# Antibody side chains at an acidic surface of a DUF736 protein

A surface crowded with carboxylates poses a chemical problem: every charged group that a binder covers gives up some of its water, and the new contacts must repay that cost. The site examined here, on a DUF736 domain-containing protein from Alphaproteobacteria, combined glutamate-rich loops with strands bearing charged and nonpolar side chains.

Target sequence: MAIIGTFTKNENGSGFSGSVKTLTLNVKARFVPTEGESERGPDYRIFAGAAVECGAAWKKIARETQREYLSVKLDDPTLLAPIYASLFEAEDGESFNLLWSRRNSD

Starting antibody Fv: VH: QVQLVQSGAEVKKPGASVKVSCKASGYTFTDYRINWVRQAPRQGLEWMGMIKPKDGSTRYAQKFKDRVTMTRDTSTSTVYMELSSLRSEDTAVYYCARRSGGISGPYTMYWGQGTLVTVSS VL: DIVMTQTPLSLSVTPGQPASISCRSSESLLDEFGNTRLYWYLHKPGQPPQLLIYLASSLASGVPDRFSGSGSGTDFTLKISRVEAEDVGVYYCMQRREYPRTFGGGTKVEIK

Co-folded model of the target and the binder:
Amino acid sequence: MAIIGTFTKNENGSGFSGSVKTLTLNVKARFVPTEGESERGPDYRIFAGAAVECGAAWKKIARETQREYLSVKLDDPTLLAPIYASLFEAEDGESFNLLWSRRNSD
Amino acid sequence: QVQLVQSGAEVKKPGASVKVSCKASGYTFTDYRINWVRQAPRQGLEWMGMIKPKDGSTRYAQKFKDRVTMTRDTSTSTVYMELSSLRSEDTAVYYCARRSGGISGPYTMYWGQGTLVTVSS
Amino acid sequence: DIVMTQTPLSLSVTPGQPASISCRSSESLLDEFGNTRLYWYLHKPGQPPQLLIYLASSLASGVPDRFSGSGSGTDFTLKISRVEAEDVGVYYCMQRREYPRTFGGGTKVEIK
């Protein structure tokens, strides 16, 4: 697993702001809460820069630890494939790490 | 529920050392830093340092760096703060604390109940 | 180290009246993500400190909305719209922009 981003909560807990860094990405990004428009829709939409929507996130509970996290999908026409990652609270209790691992359907 | 339970009050003479314990429960001990903060009557609140229970690494405030040692025992989910070469101005209530934001909702703090350390001749 | 300076040192407030506390930092508390790393605590005798405000203006869990925080950069204010008896104690600002974390000197609030 690799940390590919670091985020903090915005004012009043209304989402997250941070950055994503990979070999091809070095961008500021924001997680913006949805208004709960759909039961199965994302809990957050993700924007790069001012207005480029590049992903979505869903609240989940980790089976092993019972910790709440976000399941994150980043996708953009310039990517060869979507990036799947998880946003977890870091040990400092205030920042959040975007953790990537290569998906394995087997 | 998250709980931090500290050891009891202590009376010490100048020059001695004190070791305060903080036992964590209700969460995975190694997932979060533990901070130590003290409240002295004339000095207010002071951040003393923190320990990462996962690997035992620490950061100390400069004021305490030469006299404080923070350790942990992962088998008992307990952190320790030892302050040596005690002086009268070290009389204070010592707190262990942990932050949590979680994914949902606002940030909160979890505090131990505090440990009064009295340094008197 | 970032020095935090609070004013006033104490306040005597008639119940139901507003109170205002100022905090100034020696350096900007704005981080690279646009968050202002300024926190307000209330310490009552015999109790652990209570977090009131995080990131300059956001209410912590369980804190009544008569408390509000404002400011950015180096100048910050905590306001209590109507002081109640339970609000008595010493209020501290604190920065988490860098290590070591540092507190202001405190502001004692009393009921007169």

All structures and binding effects were computed, and none was tested by experiment. Antibody residues are labeled heavy or light and numbered sequentially along each chain. Each step was compared with the baseline, the best design up to that point.

## Heavy-chain loops at the acidic turn

In step 1, the heavy Arg99 to Leu form of the binder was predicted to grip the target more tightly. In CDR-H3, arginine had rested against target Gly93 and formed a salt bridge with Glu94. Leucine lost the bridge but lay against both residues, perhaps filling the space at a lower desolvation cost. Hydrogen bonds also appeared from heavy Tyr32 to target Arg67 and from light Asn35 to the target Lys9 backbone. The mutation was retained.

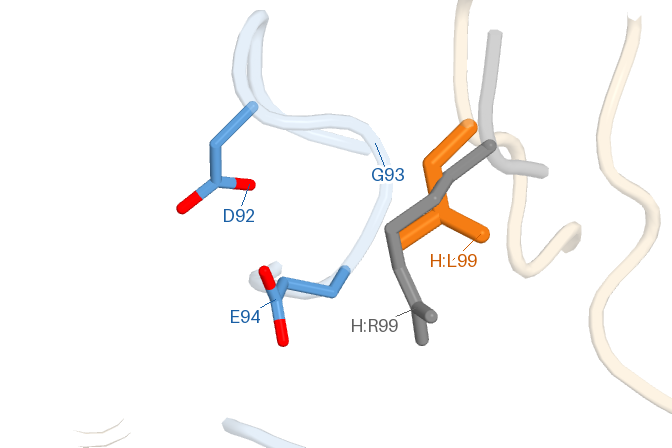
Heavy Arg99 to Leu beside target Asp92, Gly93 and Glu94, with the old side chain gray, the new one orange and target residues blue. Only one of the repeated predictions is pictured each time, with dashes for its possible hydrogen bonds; the discussion ignores those that don't recur across predictions.

Step 2 modeled heavy Leu99 to Lys, which appeared to impair binding. Lysine still met target Gly93 and Glu94 but formed no salt bridge, and hydrogen bonds from heavy Tyr32 to target Arg67 and heavy Ser104 to target Lys59 disappeared. Leucine stayed, having outperformed both basic residues despite the neighboring acid.

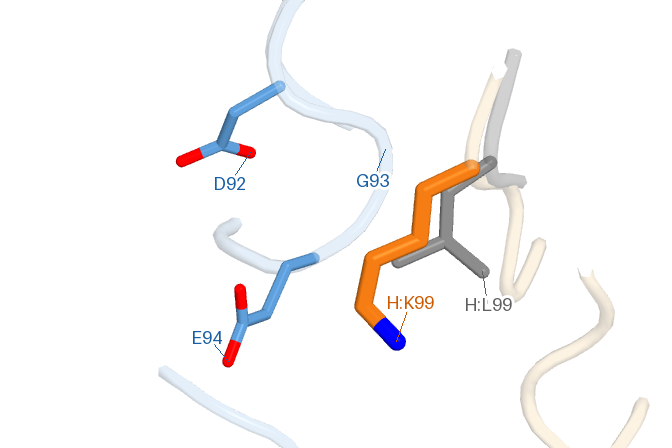
Heavy Leu99 to Lys beside target Asp92, Gly93 and Glu94.

For step 3, heavy Arg33 to Gln, the model indicated improved binding. This CDR-H1 position gave up its salt bridge and packing with target Glu91, while keeping a main-chain hydrogen bond to that residue and contact with target Asp92. The contacts alone did not explain the gain, although a neutral amide may have been cheaper to bury. Heavy Gln33 joined the baseline.

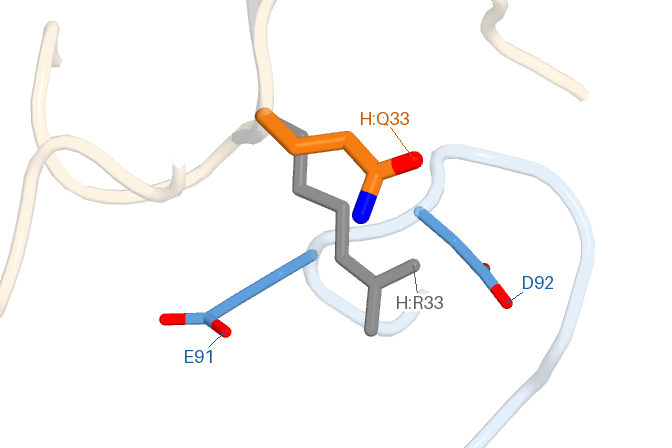
Heavy Arg33 to Gln near target Glu91 and Asp92.

As a result of heavy Tyr107 to Leu in step 4, predicted affinity was neither gained nor lost. The CDR-H3 tyrosine had contacted target Lys9 and Glu94 and hydrogen-bonded to the latter's backbone. Leucine kept only the packing against Glu94, suggesting that the other interactions added little net benefit. The baseline kept tyrosine.

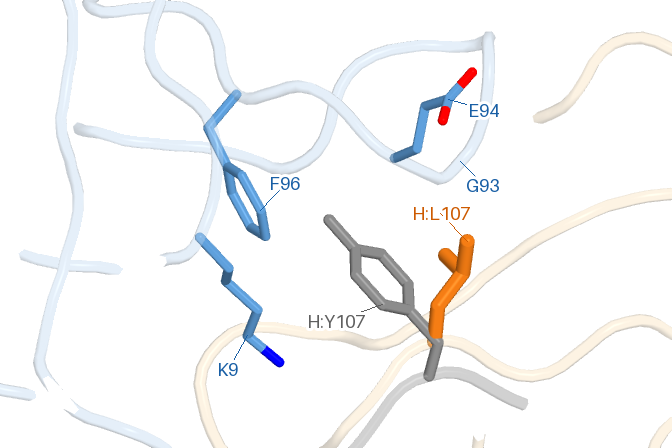
Heavy Tyr107 to Leu among target Lys9, Gly93, Glu94 and Phe96.

## The first binding loop of each chain

The computed verdict on step 5, light Phe33 to Pro, was reduced binding. The CDR-L1 ring had covered target Ser17, Gly18 and Ser19, whereas proline reached only the glycine. Glycine leaves a strand's backbone open to a flat ring, so the lost coverage probably mattered. Heavy Asp31 gained contact with target Arg67, but the mutation was dropped.

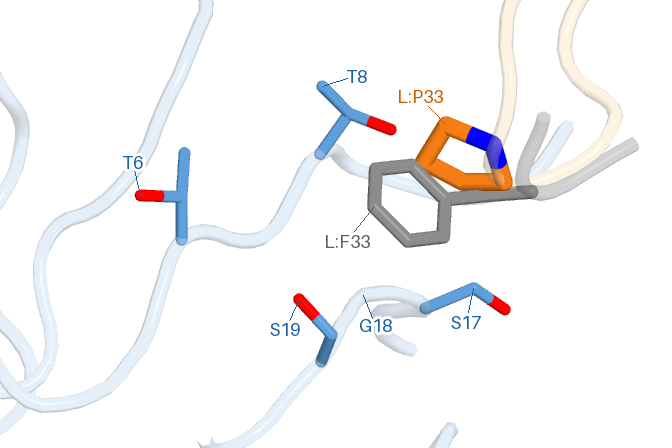
Light Phe33 to Pro near target Ser17, Gly18 and Ser19.

In step 6, the heavy Gln33 to Asn form was predicted to grip the target just as tightly. The shorter amide contacted target Glu91 instead of Asp92 and preserved the main-chain hydrogen bond. Either neutral amide apparently suited the position, and glutamine remained.

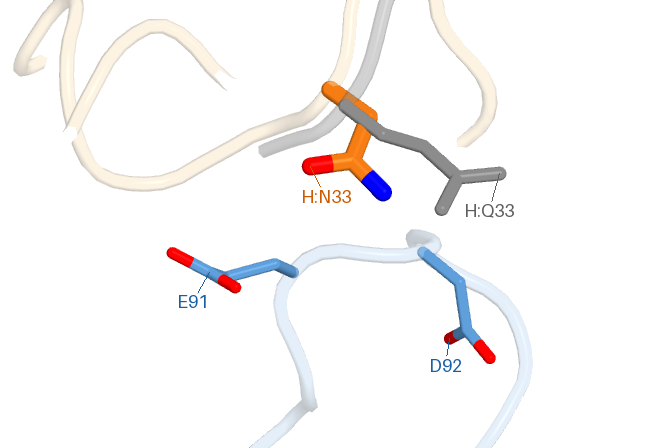
Heavy Gln33 to Asn near target Glu91 and Asp92.

Step 7 modeled light Thr36 to Ser, which appeared to leave binding unaffected. Both residues only grazed target Glu11. Heavy Ile103 lost contact with target Phe16, and light Asn35 lost its hydrogen bond to target Thr8, without evident cost. The baseline was unchanged.

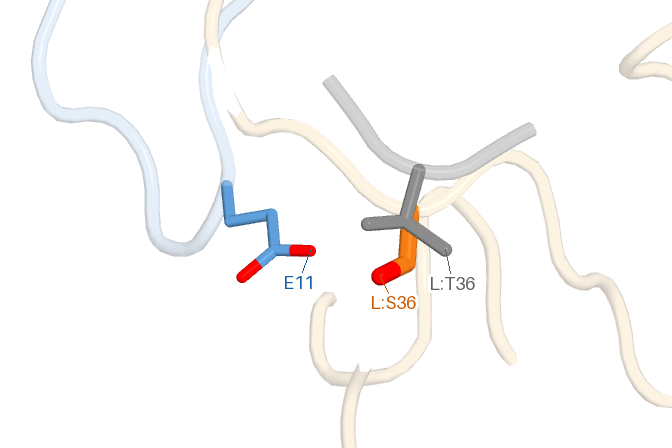
Light Thr36 to Ser beside target Glu11.

For step 8, light Arg37 to Thr, the model indicated unaltered binding. Arginine had lain against target Glu94 in a salt bridge, while threonine scarcely reached it. The bridge seemed dispensable, possibly because light Arg96 also paired with that carboxylate. Threonine was not adopted.

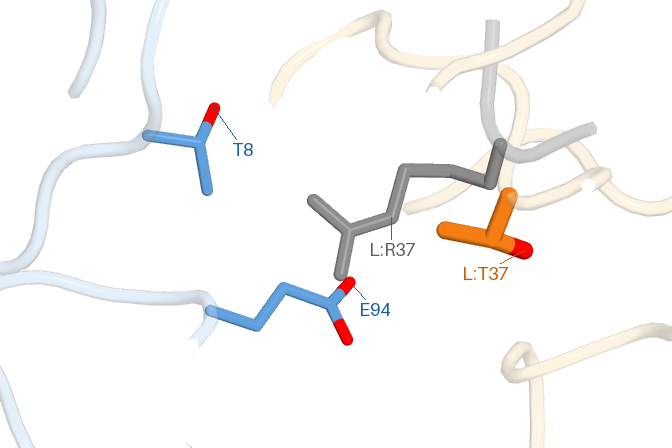
Light Arg37 to Thr near target Thr8 and Glu94.

## The target's strands and the adjoining turn

Step 9 combined heavy Ser104 to Ala with light Arg37 to Gln, and much predicted affinity was lost as a result. The CDR-H3 serine had hydrogen-bonded to target Lys59 and Glu68, and the arginine had paired with target Glu94. The variant could not be placed reliably on the target, leaving its contacts unknown, and was discarded. Tolerance of threonine at light position 37 cast suspicion on the missing serine hydroxyl, but neither mutation was tested alone.

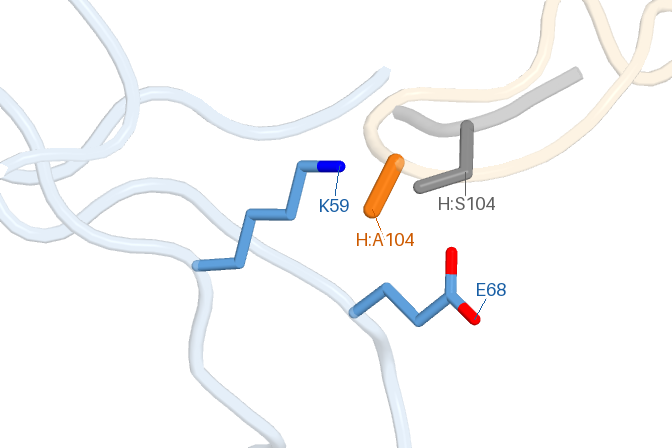
Heavy Ser104 to Ala with target Lys59 and Glu68.

The computed verdict on step 10, light Phe33 to Thr, was sharply reduced binding. No dependable bound arrangement emerged to show what replaced the ring's contacts with target Ser17, Gly18 and Ser19. Together with the proline result, this suggested that small side chains could not cover the strand adequately. Phenylalanine stayed.

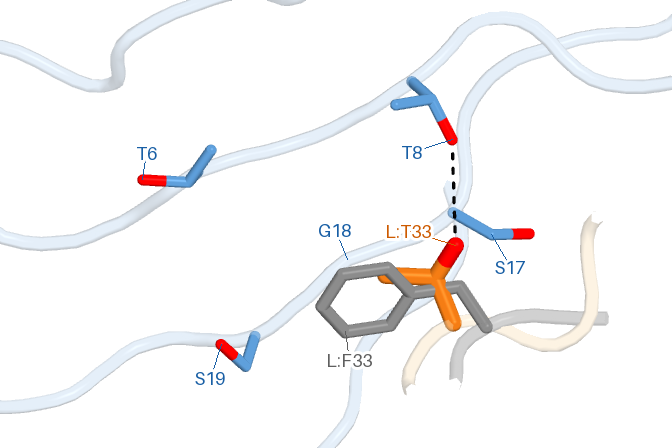
Light Phe33 to Thr with target Ser17, Gly18 and Ser19.

In step 11, the heavy Lys52 to Tyr form was predicted to grip the target less tightly. In the baseline, this CDR-H2 lysine only brushed target Glu91. Tyrosine pressed against that glutamate, as did heavy Gln33, and light Arg101 gained a salt bridge to target Glu94, while heavy Ile103 lost contact with target Phe16. That loss, or the removal of a positive charge near the glutamate, may have outweighed the additions. Lysine was kept.

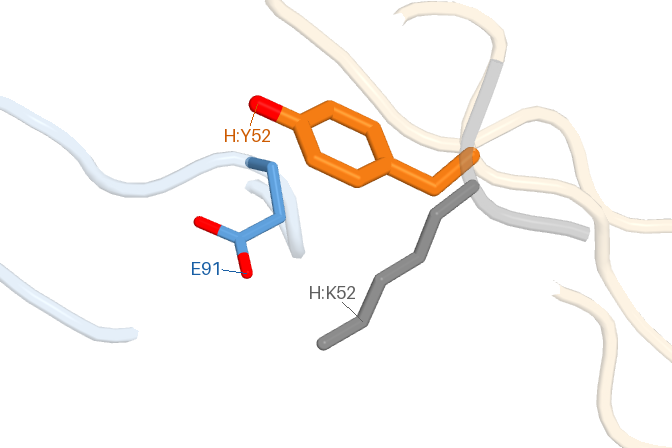
Heavy Lys52 to Tyr beside target Glu91.

Step 12 modeled heavy Ser100 to Leu, which appeared to impair binding severely. The CDR-H3 serine had hydrogen-bonded to target Glu89, whereas leucine made only glancing contact with target Glu89 and Gly93. A bulky hydrocarbon probably deprived the carboxylate of a partner while offering little packing in return. The mutation was rejected.

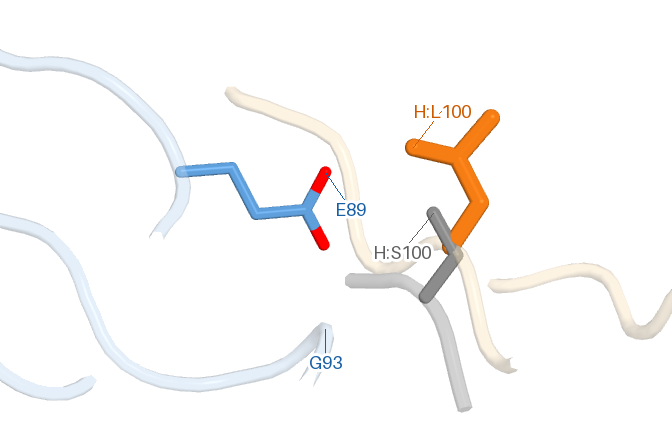
Heavy Ser100 to Leu near target Glu89 and Gly93.

For step 13, heavy Ser104 to Tyr, the model indicated impaired binding. The ring leaned against target Lys59 and Glu68 without reproducing serine's hydrogen bonds. Heavy Ser100 also lost its bond to target Glu89, and light Phe33 exchanged contact with target Ser17 for Thr6. The position seemed to favor a hydroxyl close to the backbone, and serine remained.

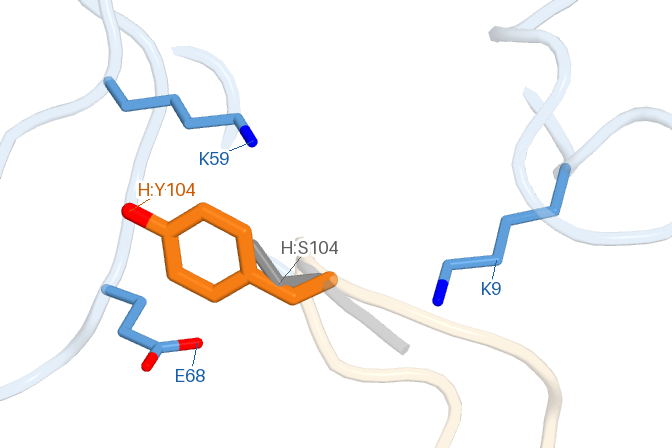
Heavy Ser104 to Tyr among target Lys9, Lys59 and Glu68.

## Light-chain loops and the CDR-H3 backbone

As a result of light Thr36 to Ser and light Ala56 to Val in step 14, much predicted affinity was gained. Both original residues had scarcely reached target Glu11. Now the serine backbone hydrogen-bonded to it, and the larger CDR-L2 valine nestled against it. The serine mutation had been neutral alone, which pointed to valine or to cooperation between the pair.

Elsewhere, hydrogen bonds formed from the heavy Ile103 backbone to target Glu68 and from light Asn35 to target Asn10, and light Phe33 reached target Lys28. Bonds were lost between heavy Ser104 and target Lys59, heavy Tyr107 and target Glu94, and light Asn35 and target Thr8. Both mutations entered the baseline.

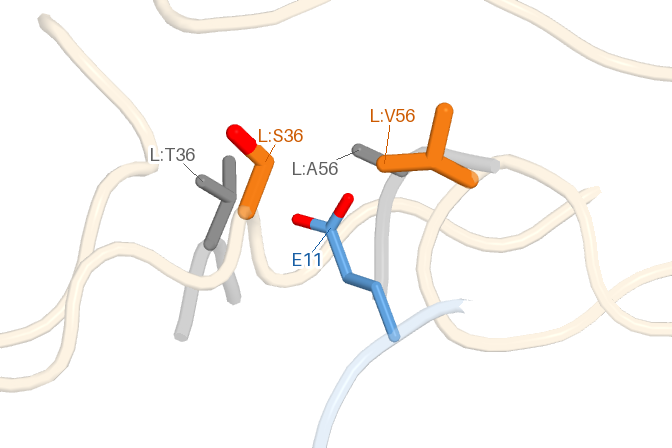
Light Thr36 to Ser and light Ala56 to Val around target Glu11.

The computed verdict on step 15, heavy Gly102 to Lys with light Glu32 to Asp, was reduced binding. The glycine backbone had bonded to target Lys9 and Glu89, and lysine kept only the former bond. Neighboring heavy Gly101 and Ile103 lost backbone bonds to target Lys9 and Glu68, respectively, and light Asn35 lost its packing against target Asn10. Meanwhile, light Asp32 turned a marginal contact with target Lys28 into a backbone hydrogen bond, and heavy Ser104 and Tyr107 recovered the bonds lost in step 14. Disturbance of the glycine-rich loop was a plausible cause, although the mutations were not separated. Neither was kept.

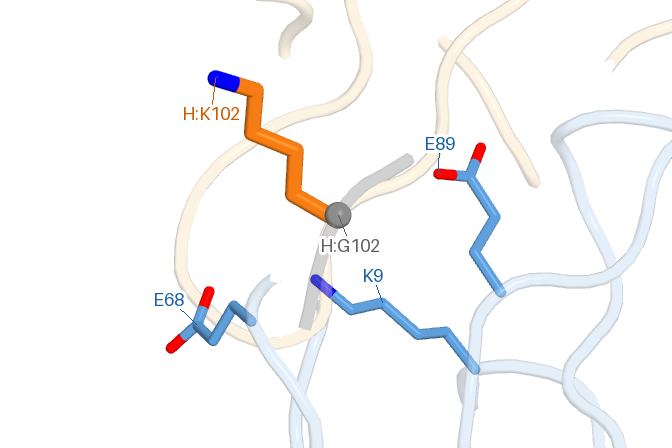
Heavy Gly102 to Lys among target Lys9, Glu68 and Glu89.

## The whole interface

The best-ranked design carried heavy Gln33 and Leu99 with light Ser36 and Val56, and was predicted to bind far better than the starting Fv.

Its sequence: VH: QVQLVQSGAEVKKPGASVKVSCKASGYTFTDYQINWVRQAPRQGLEWMGMIKPKDGSTRYAQKFKDRVTMTRDTSTSTVYMELSSLRSEDTAVYYCARLSGGISGPYTMYWGQGTLVTVSS VL: DIVMTQTPLSLSVTPGQPASISCRSSESLLDEFGNSRLYWYLHKPGQPPQLLIYLVSSLASGVPDRFSGSGSGTDFTLKISRVEAEDVGVYYCMQRREYPRTFGGGTKVEIK

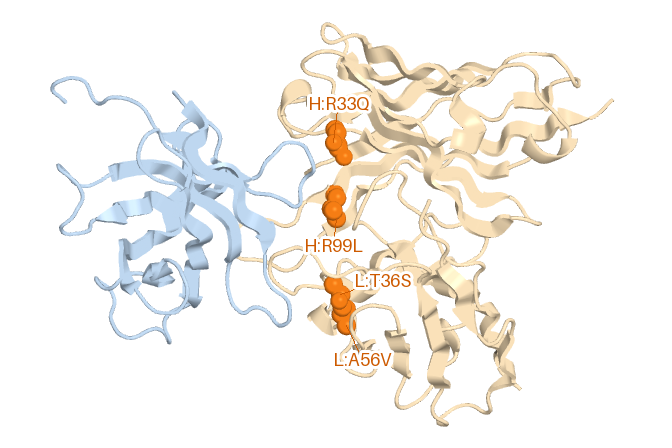
The final complex, with the target pale blue, the binder pale orange and side chains differing from the start as orange spheres.

The predictions favored an interface centered on CDR-H3. Heavy Gly101 and Gly102 offered their backbones to target Lys9 and Glu89, and heavy Ile103 occupied a largely nonpolar patch including target Phe16, Tyr69, Leu70 and Phe96. Small hydroxyl side chains at heavy 100 and 104 served target Glu89 and Glu68. On the light chain, the models preferred an aromatic ring at position 33 over target Gly18, and valine at 56 together with serine at 36 beside target Glu11.

The target's acidity did not make positive charge generally useful in these models. They preferred leucine at heavy 99 and a neutral amide at heavy 33, although lysine outperformed tyrosine at heavy 52, while heavy 107 tolerated leucine and light 37 tolerated threonine. The predictions argued against shrinking the light Phe33 ring, placing bulky residues at heavy 100 or 104 and, less certainly, giving heavy Gly102 a long side chain.